# A nanobody interface on a Xanthomonas two-component regulatory protein

The surface covered by the nanobody (VHH) was a largely nonpolar patch on a two-component system regulatory protein from Xanthomonas, made up of helices, a strand and neighboring loops. All structures and changes in binding described here were computed, and none was measured.

Target sequence: MRAVLLGATGRDLDLTQVEFRLLRTLCAAPGRVYSREQLMDHVYVDHRIVTDRTVDSHIKNLRRKLAEVGGEEWVRSVYGVGYRFEYLATEA

Starting binder sequence: EVQLVESGGGLVQAGGSLRLSCVASGINISNHLLAWYRQPPGNERDWVATIIRGLSLEADSVKGRFTVSRDNAKNTLYLQMNSLEPEDTATYYCWDYRHDIWGQGTLVTVSS

Here is the predicted structure of the unmutated complex.
Amino acid sequence: MRAVLLGATGRDLDLTQVEFRLLRTLCAAPGRVYSREQLMDHVYVDHRIVTDRTVDSHIKNLRRKLAEVGGEEWVRSVYGVGYRFEYLATEA
Amino acid sequence: EVQLVESGGGLVQAGGSLRLSCVASGINISNHLLAWYRQPPGNERDWVATIIRGLSLEADSVKGRFTVSRDNAKNTLYLQMNSLEPEDTATYYCWDYRHDIWGQGTLVTVSS
């Protein structure tokens, strides 16, 4: 399993392969809305990954893990369509 | 008058290393989503890496070889490139999501 390094403490988020690929797909084009089918196409193009879970279940787990770095709201649901990545910078 | 300025590109032999810099002015980048993209000669601009606060992500093509980071004191984004291959030859651009601005690019040429 590939680890995505760094919360504020430097801790590994321990993402599964599917979770990592979903995050990477969404982050590569912030703001773009991906359907569930499009997300699976991007995740499985070069791999024979068999998963017993839906995209929605993987996103739920991904959000839970992103909460460790304050990012649980970065992956947004677009009702009836799918998901997108959004990041609103907090002014410090 | 927000600006991003890349530097650090050049000619390097395969297997070599370079560190690219992207200096921001007119904005504080410590909270920003920042990314590196590259455009190989005659091709489309491809995503390379993204940094968001303490989270970094890299494209599969550069995994384990490139590391994105930032130095808040210098308001600078970095791309450390190791084990360079001829396929890494491209103009490298930094991008700020919030303002949708790009730098001018810095050319990296990897010779065999």

Residues are numbered sequentially along each chain, without an antibody numbering scheme, and all mutations were in the binder.

In the starting model, binder Leu33 (CDR1) and Ile52 and Leu55 (CDR2) covered the target's aromatic group of Trp74, Phe85 and Tyr87. Binder Trp95 and Tyr97 (CDR3) lay against target Pro30. From the framework, Trp47 rested on target Arg24 and Ala28, Tyr37 hydrogen-bonded to the Ala28 backbone, and Asp60 formed salt bridges with target Arg21 and Arg24.

## The aromatic patch and its rim

After Asn31His + Ile52Lys + Arg53Met + Arg98Met, the binder was predicted to hold the target more loosely than the starting design did. No reliable pose emerged. Binder Asn31 had hydrogen-bonded to target Tyr87 and Thr90, Arg53 had grazed the aromatic patch, and Arg98 had paired with target Glu91. Putting a charge where Ile52 met the aromatic rings was a plausible cause, although no mutation was tested alone here.

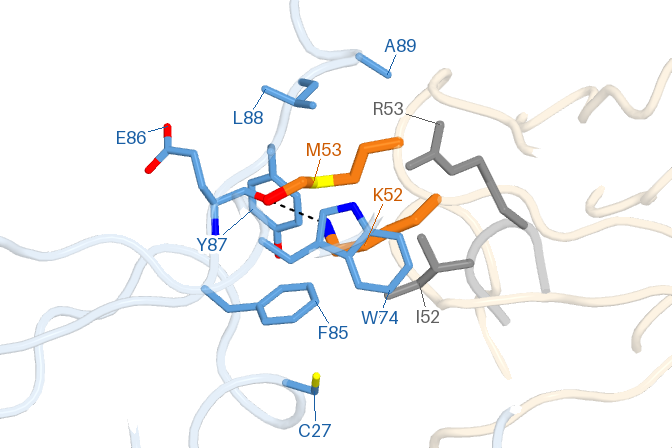
Ile52Lys and Arg53Met near target Trp74, Phe85 and Tyr87, with old side chains gray, new ones orange and target residues blue. Dashes in these pictures mark polar contacts in a single prediction; only those that persist from model to model count as bonds in the text.

Given Leu57Val + Arg98Ser, the mutant was expected to roughly equal the starting design in binding. In CDR2, Leu57 had packed against target Phe20, Leu23 and Cys27, whereas the shorter valine met Leu6 and Arg24. Serine in CDR3 gave up the salt bridge to target Glu91 and only brushed Tyr87 and Ala89, suggesting that this ion pair contributed little.

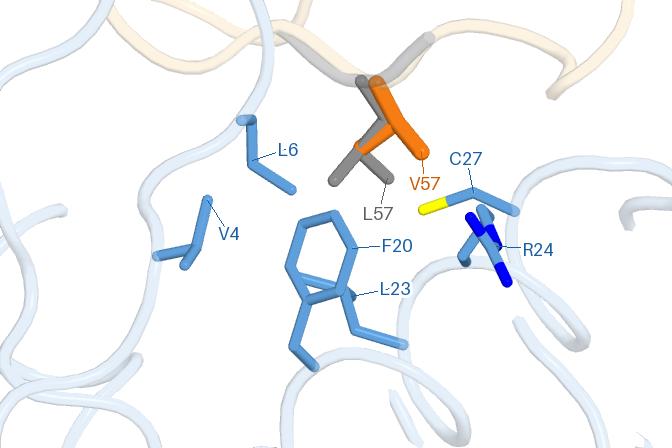
Leu57Val among target Leu6, Phe20, Leu23, Arg24 and Cys27.

For the Leu33Ile + Ala59Thr mutant, predicted binding deteriorated. Binder Leu33 had sat against target Pro30, Phe85 and Tyr87, while Ala59 in CDR2 had scarcely reached target Arg24. The mutant could not be placed with confidence. Isoleucine branches closer to the backbone than leucine and may have fitted poorly, but the threonine could also have been responsible.

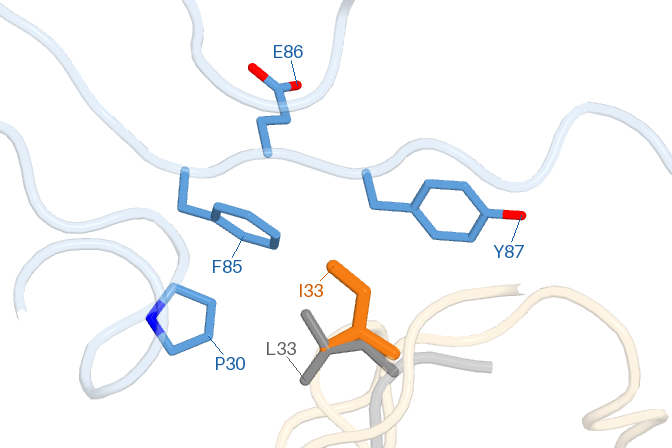
Leu33Ile beside target Pro30, Phe85 and Tyr87.

Arg98Ala alone left predicted binding about as it was. The alanine made no lasting contact with the target, so the salt bridge to Glu91 disappeared, and binder Leu33 also lost its packing against target Pro30. This single substitution supported the view that the arginine was dispensable.

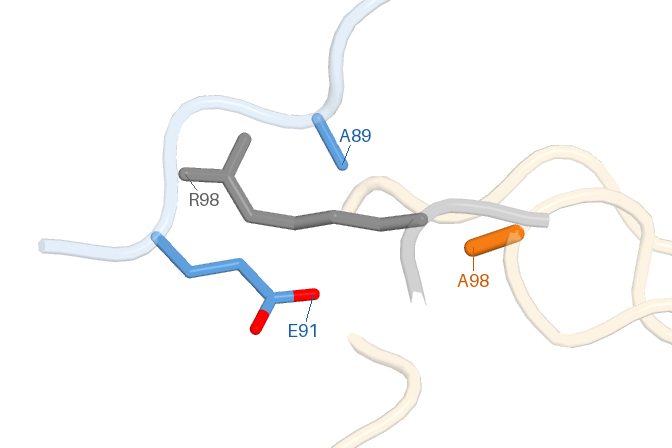
Arg98Ala near target Ala89 and Glu91.

After Arg53Lys, the modelled binder held on about as tightly as the starting design. The CDR2 arginine had lightly touched target Val69, Gly70, Trp74 and Tyr87, and the lysine settled against Trp74. Both offer a long aliphatic stem with a positive tip, which may explain the even exchange.

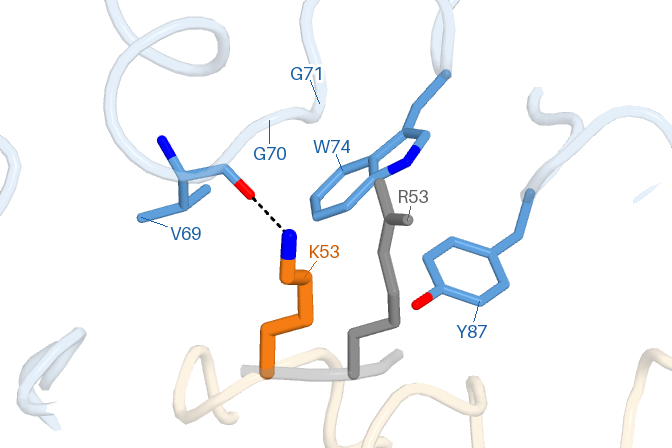
Arg53Lys near target Val69, Gly70, Trp74 and Tyr87.

Given Leu33Val + Arg53Gly, the mutant was expected to fall short of the starting design. Its pose was uncertain. Valine shortened the binder side chain that had reached target Pro30, Phe85 and Tyr87, and glycine removed the one beside Trp74. Both β-branched replacements of Leu33 had thus accompanied weaker predictions, though each came with a second mutation.

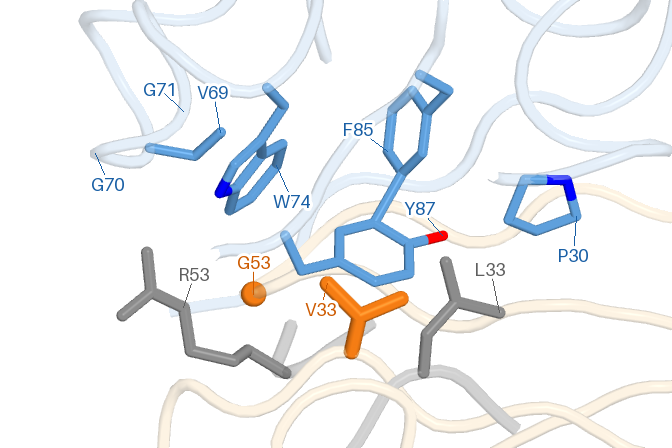
Leu33Val and Arg53Gly facing target Pro30, Trp74, Phe85 and Tyr87.

## Around target Cys27 and Pro30

For the Thr50Tyr mutant, computed binding declined. Thr50 in CDR2 had made only marginal contact with target Cys27, and no dependable pose was found with tyrosine. A light contact did not necessarily mean spare room, and the large ring probably crowded the end of the target helix.

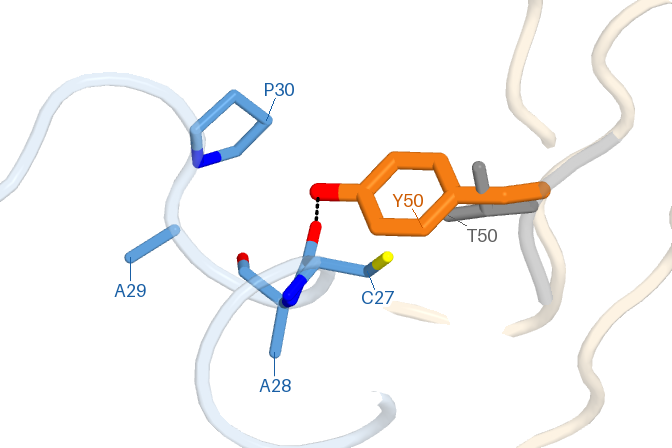
Thr50Tyr next to target Cys27, Ala28, Ala29 and Pro30.

Tyr97Phe weakened predicted binding. The CDR3 tyrosine had packed against target Pro30, and removing just its hydroxyl left the complex without a trustworthy pose. The starting contacts did not explain this, since they included no hydrogen bond from that group.

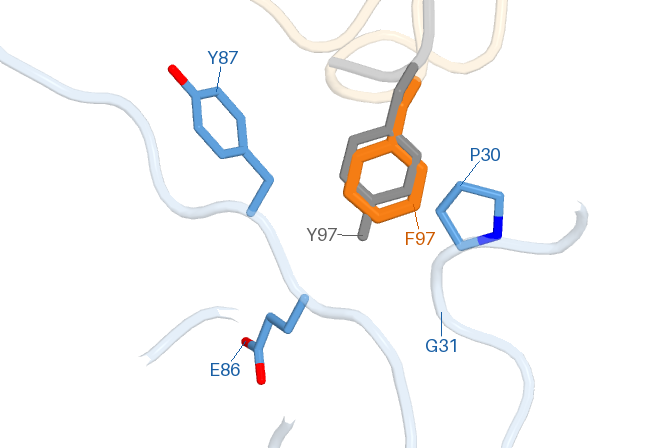
Tyr97Phe beside target Pro30, Gly31, Glu86 and Tyr87.

## CDR2 and the target's N-terminal segment

After Leu55Val, the binder was predicted to hold the target about as tightly as the starting design did. Leu55 had rested on target Trp74, whereas valine packed against Leu5 and Val69, and binder Ser56 gained a hydrogen bond to the backbone of target Gly7. The new contacts apparently offset the lost one.

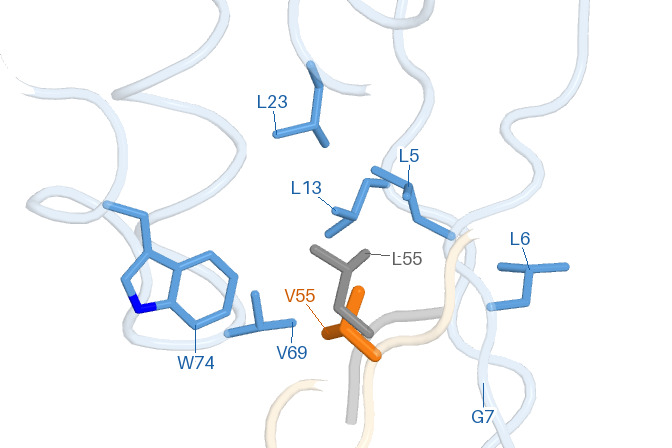
Leu55Val among target Leu5, Leu23, Val69 and Trp74.

Given Ile52Phe + Arg98Leu, the mutant was expected to match the starting design. Phenylalanine kept the isoleucine's contacts with target Trp74, Phe85 and Tyr87 and also reached Cys27. Leucine traded the salt bridge to target Glu91 for a slight touch on Ala89. The aromatic patch seemed to accept a larger hydrophobic group without any evident benefit.

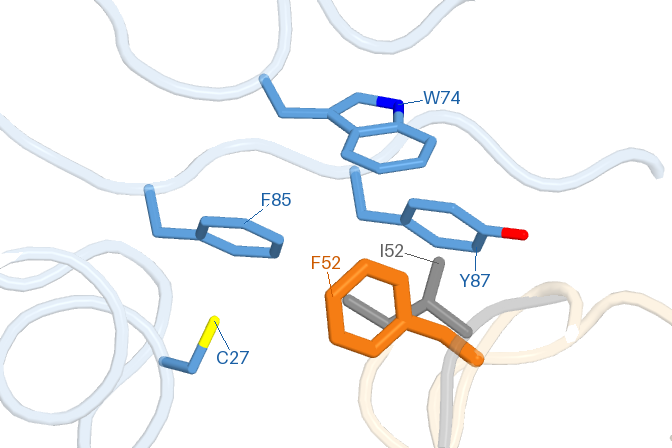
Ile52Phe against target Cys27, Trp74, Phe85 and Tyr87.

For the Ile52Val + Gly54Lys + Ser56Thr + Leu57Val mutant, predicted binding improved, and it became the best design so far. Val52 retained the contacts with target Trp74, Phe85 and Tyr87, while Val57 kept Phe20 and Leu23 and exchanged Cys27 for Arg24. Binder Gly54 and Ser56 had only skimmed the target's N-terminal segment. Lys54 now made a backbone-to-backbone hydrogen bond with target Leu6, and Thr56 made one with Val4 while packing against Leu6. Elsewhere, binder Thr50 gained a hydrogen bond to the backbone of target Cys27, and Arg53 packed against Trp74.

Lysine and threonine may have steadied CDR2 in a shape suited to backbone pairing, since glycine is very flexible and threonine favors extended conformations. No single mutation could be credited, and all four were carried forward.

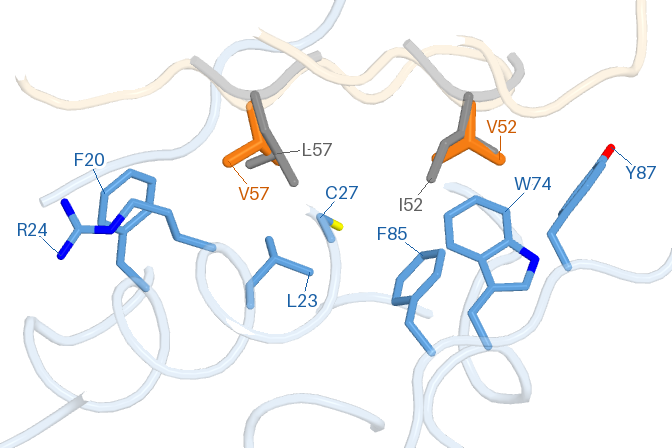
Leu57Val and Ile52Val against target Phe20, Leu23, Arg24, Trp74, Phe85 and Tyr87.

## The CDR2 contact face and the flanking loops

His99Asn left predicted binding essentially level with the best design so far, and was not kept. Neither residue at this CDR3 position made a persistent contact with the target, consistent with a site outside the interface.

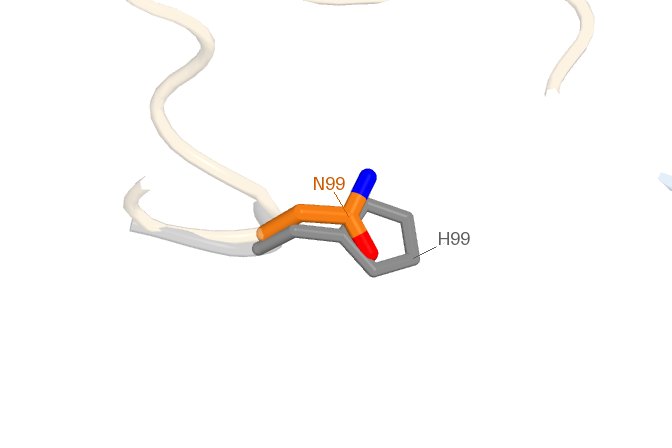
His99Asn, with no target residue close enough to be drawn.

After Arg53Asn + Lys54Ser + Leu55Met + Arg98Trp, the binder was predicted to hold on far more loosely than the best design so far. No credible pose remained. In that design, binder Arg53 had packed against target Trp74 and Tyr87 and hydrogen-bonded to the latter, Lys54 had paired with the Leu6 backbone, Leu55 had met Leu23 and Trp74, and Arg98 had leaned on Glu91. Altering three adjacent CDR2 residues probably disturbed the loop's fit, although the bulky tryptophan could have contributed.

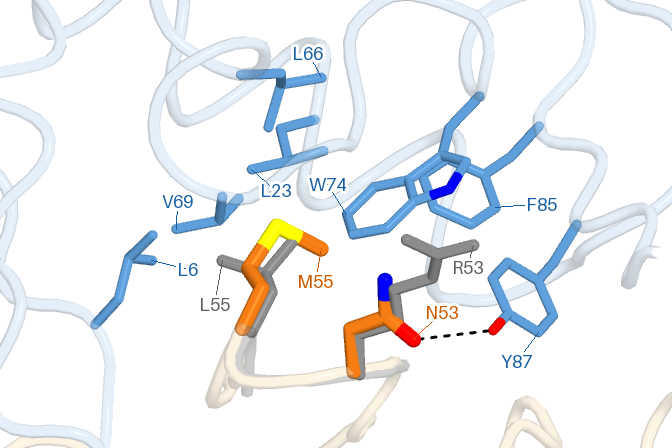
Leu55Met and Arg53Asn near target Leu23, Trp74, Phe85 and Tyr87.

Given Val52Glu + Arg53Tyr + Lys54Val + Thr56Val, the mutant was expected to fall far short of the best design so far. It had no well-defined pose. Glutamate put a charge where Val52 had faced the target's aromatic rings, and tyrosine replaced the flexible Arg53 beside them. The valines displaced the residues bonded to the backbone of target Leu6 and Val4, and removed the threonine hydroxyl. Burial of a charge at position 52 was again plausible but unproven.

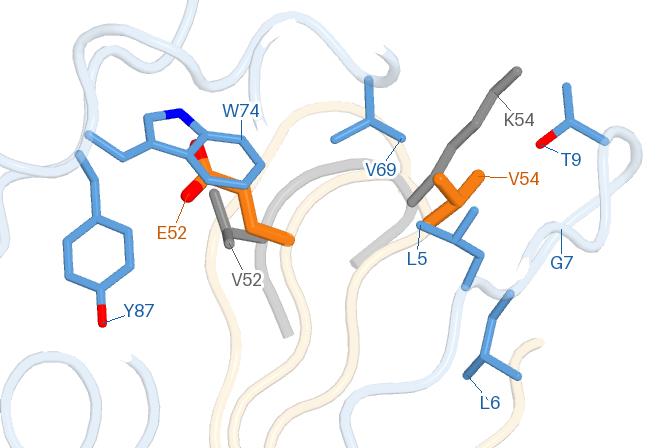
Val52Glu and Lys54Val near target Leu6, Gly7, Trp74 and Tyr87.

For the Ile29Val + Arg98Ala mutant, computed binding improved, and both mutations were carried into the new best design so far. Position 29 in CDR1 made no stable target contact before or after. Ala98 lost the arginine's packing against target Glu91 and just grazed Ala89, against which binder His32 now packed. A small shift in CDR1 may have helped, but the two effects could not be separated, as Arg98Ala had been tested alone only in the starting design.

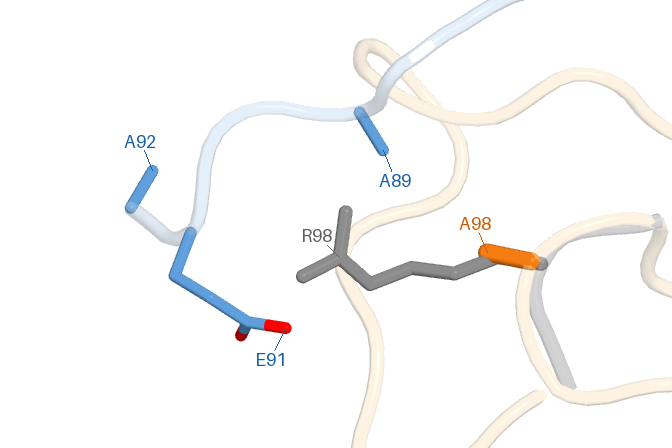
Arg98Ala near target Ala89, Glu91 and Ala92.

Leu55Ile + Tyr97Arg greatly weakened predicted binding relative to the best design so far. Isoleucine kept target Trp74 but exchanged Leu23 for Leu6 and Val69. Binder Tyr97 had covered target Pro30, Gly31 and Tyr87, whereas arginine retained only Pro30 and formed a salt bridge with Glu86. Binder Trp47 also lost contact with target Cys27. The new ion pair apparently could not compensate for the lost packing, whichever mutation mattered more.

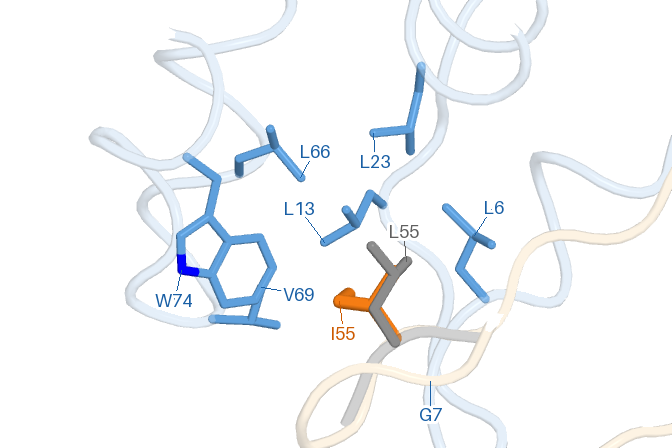
Leu55Ile among target Leu6, Leu23, Val69 and Trp74.

After Asn28Val + Leu55Gly + Glu58Arg + Tyr97Phe, the modelled binder held on much more loosely than the best design so far. It also adopted a different pose. Gly55 lacked the leucine's packing against target Leu23 and Trp74, and its backbone bonded to Thr90 instead. Phe97 left the target Pro30 region for Leu5, Phe20, Leu23, Arg24 and Cys27, with a backbone hydrogen bond to Arg24. Binder position 28 in CDR1 remained out of steady contact, and position 58 in CDR2 lost its faint touch on target Arg24. The changes at positions 55 and 97 may have released the original orientation.

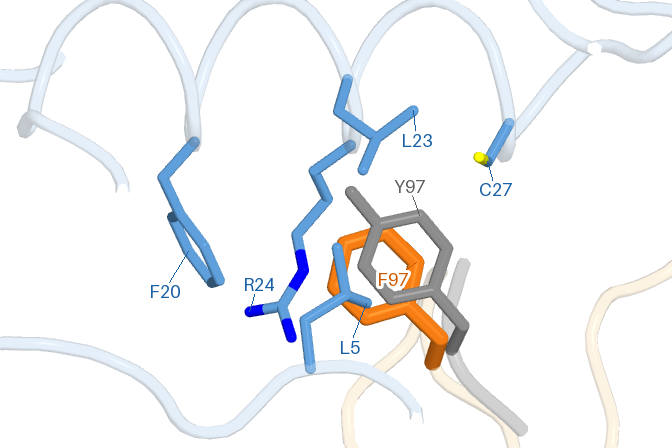
Tyr97Phe near target Leu5, Phe20, Leu23, Arg24 and Cys27, with the old binder laid onto the new pose.

Given Thr50Asp, the mutant was expected to fall well below the best design so far. Binder Thr50 had packed against target Cys27 and hydrogen-bonded to its backbone, while aspartate gave no convincing pose. A carboxylate is costly to bury and cannot donate a hydrogen bond to a backbone carbonyl. Together with Thr50Tyr, this suggested a need for a small, uncharged side chain.

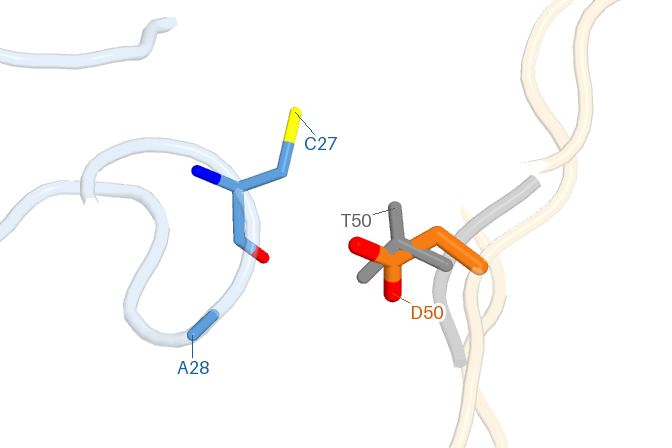
Thr50Asp beside target Cys27 and Ala28, with the mutant laid onto the earlier design's pose.

For the Arg53Lys mutant, predicted binding improved on the best design so far, and the mutation was kept. Lysine preserved the packing against target Trp74 and Tyr87 but lost the arginine's hydrogen bond to Tyr87, and binder Asn31 lost its own bond to that residue. In return, binder Leu33 reached target Glu86, Leu55 reached Leu66, and Thr56 bonded to the Leu5 backbone. Because this mutation had been neutral in the starting design, its benefit probably depended on the intervening changes, perhaps by letting the remodelled CDR2 settle more closely.

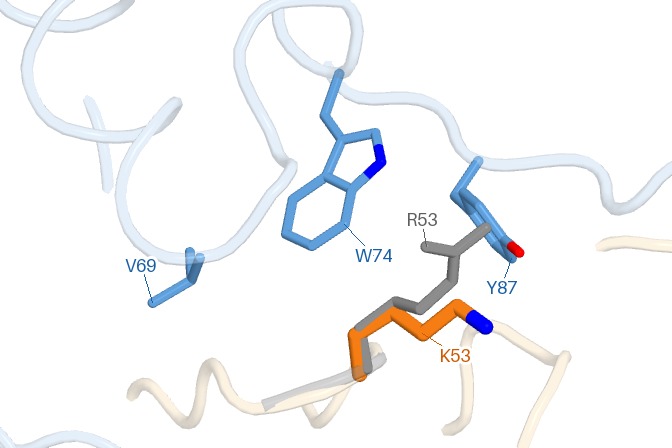
Arg53Lys near target Val69, Trp74 and Tyr87.

## The resulting interface

The best design overall carried Ile29Val + Ile52Val + Arg53Lys + Gly54Lys + Ser56Thr + Leu57Val + Arg98Ala. It was predicted to bind far better than the starting design, with a confidently modelled interface.

Final binder sequence: EVQLVESGGGLVQAGGSLRLSCVASGINVSNHLLAWYRQPPGNERDWVATIVKKLTVEADSVKGRFTVSRDNAKNTLYLQMNSLEPEDTATYYCWDYAHDIWGQGTLVTVSS

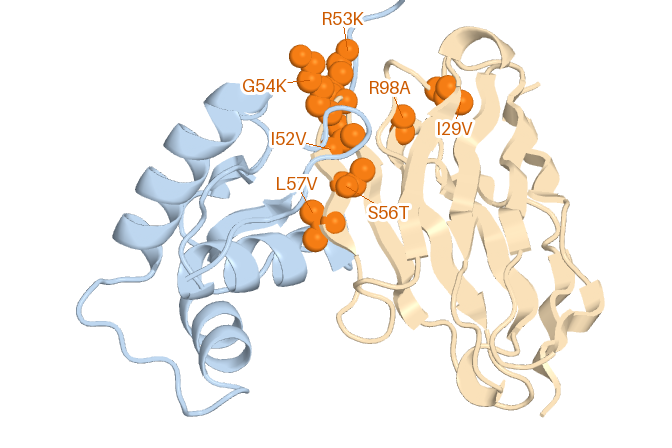
The whole final complex, with the target pale blue, the binder pale orange and the side chains that differ from the start shown as orange spheres.

The predictions favored nonpolar coverage of target Trp74, Phe85 and Tyr87 by binder Leu33, Val52, Leu55 and the stem of Lys53, with Val57 against target Leu23, Arg24 and Cys27. They also favored a CDR2 able to hydrogen-bond to the target's N-terminal backbone, finally through binder Lys54 to Gly7 and Thr56 to Leu5. Binder position 50 was best served by a small, neutral hydrogen-bond donor at target Cys27. Position 97 favored tyrosine, which joined Trp95 on target Pro30 and ultimately hydrogen-bonded to Glu86. Framework Tyr37, Trp47 and Asp60 remained in contact around target Arg24 and Ala28 but were never varied.

The clearest things to avoid, according to the predictions, were a bulky ring or negative charge at binder position 50 and loss of the Tyr97 hydroxyl. Charges at position 52, β-branched residues at 33 and glycine at 55 were also suspect, though seen only in combination. Binder positions 98 and 99 were permissive, and the modelled binding did not need a salt bridge to target Glu91.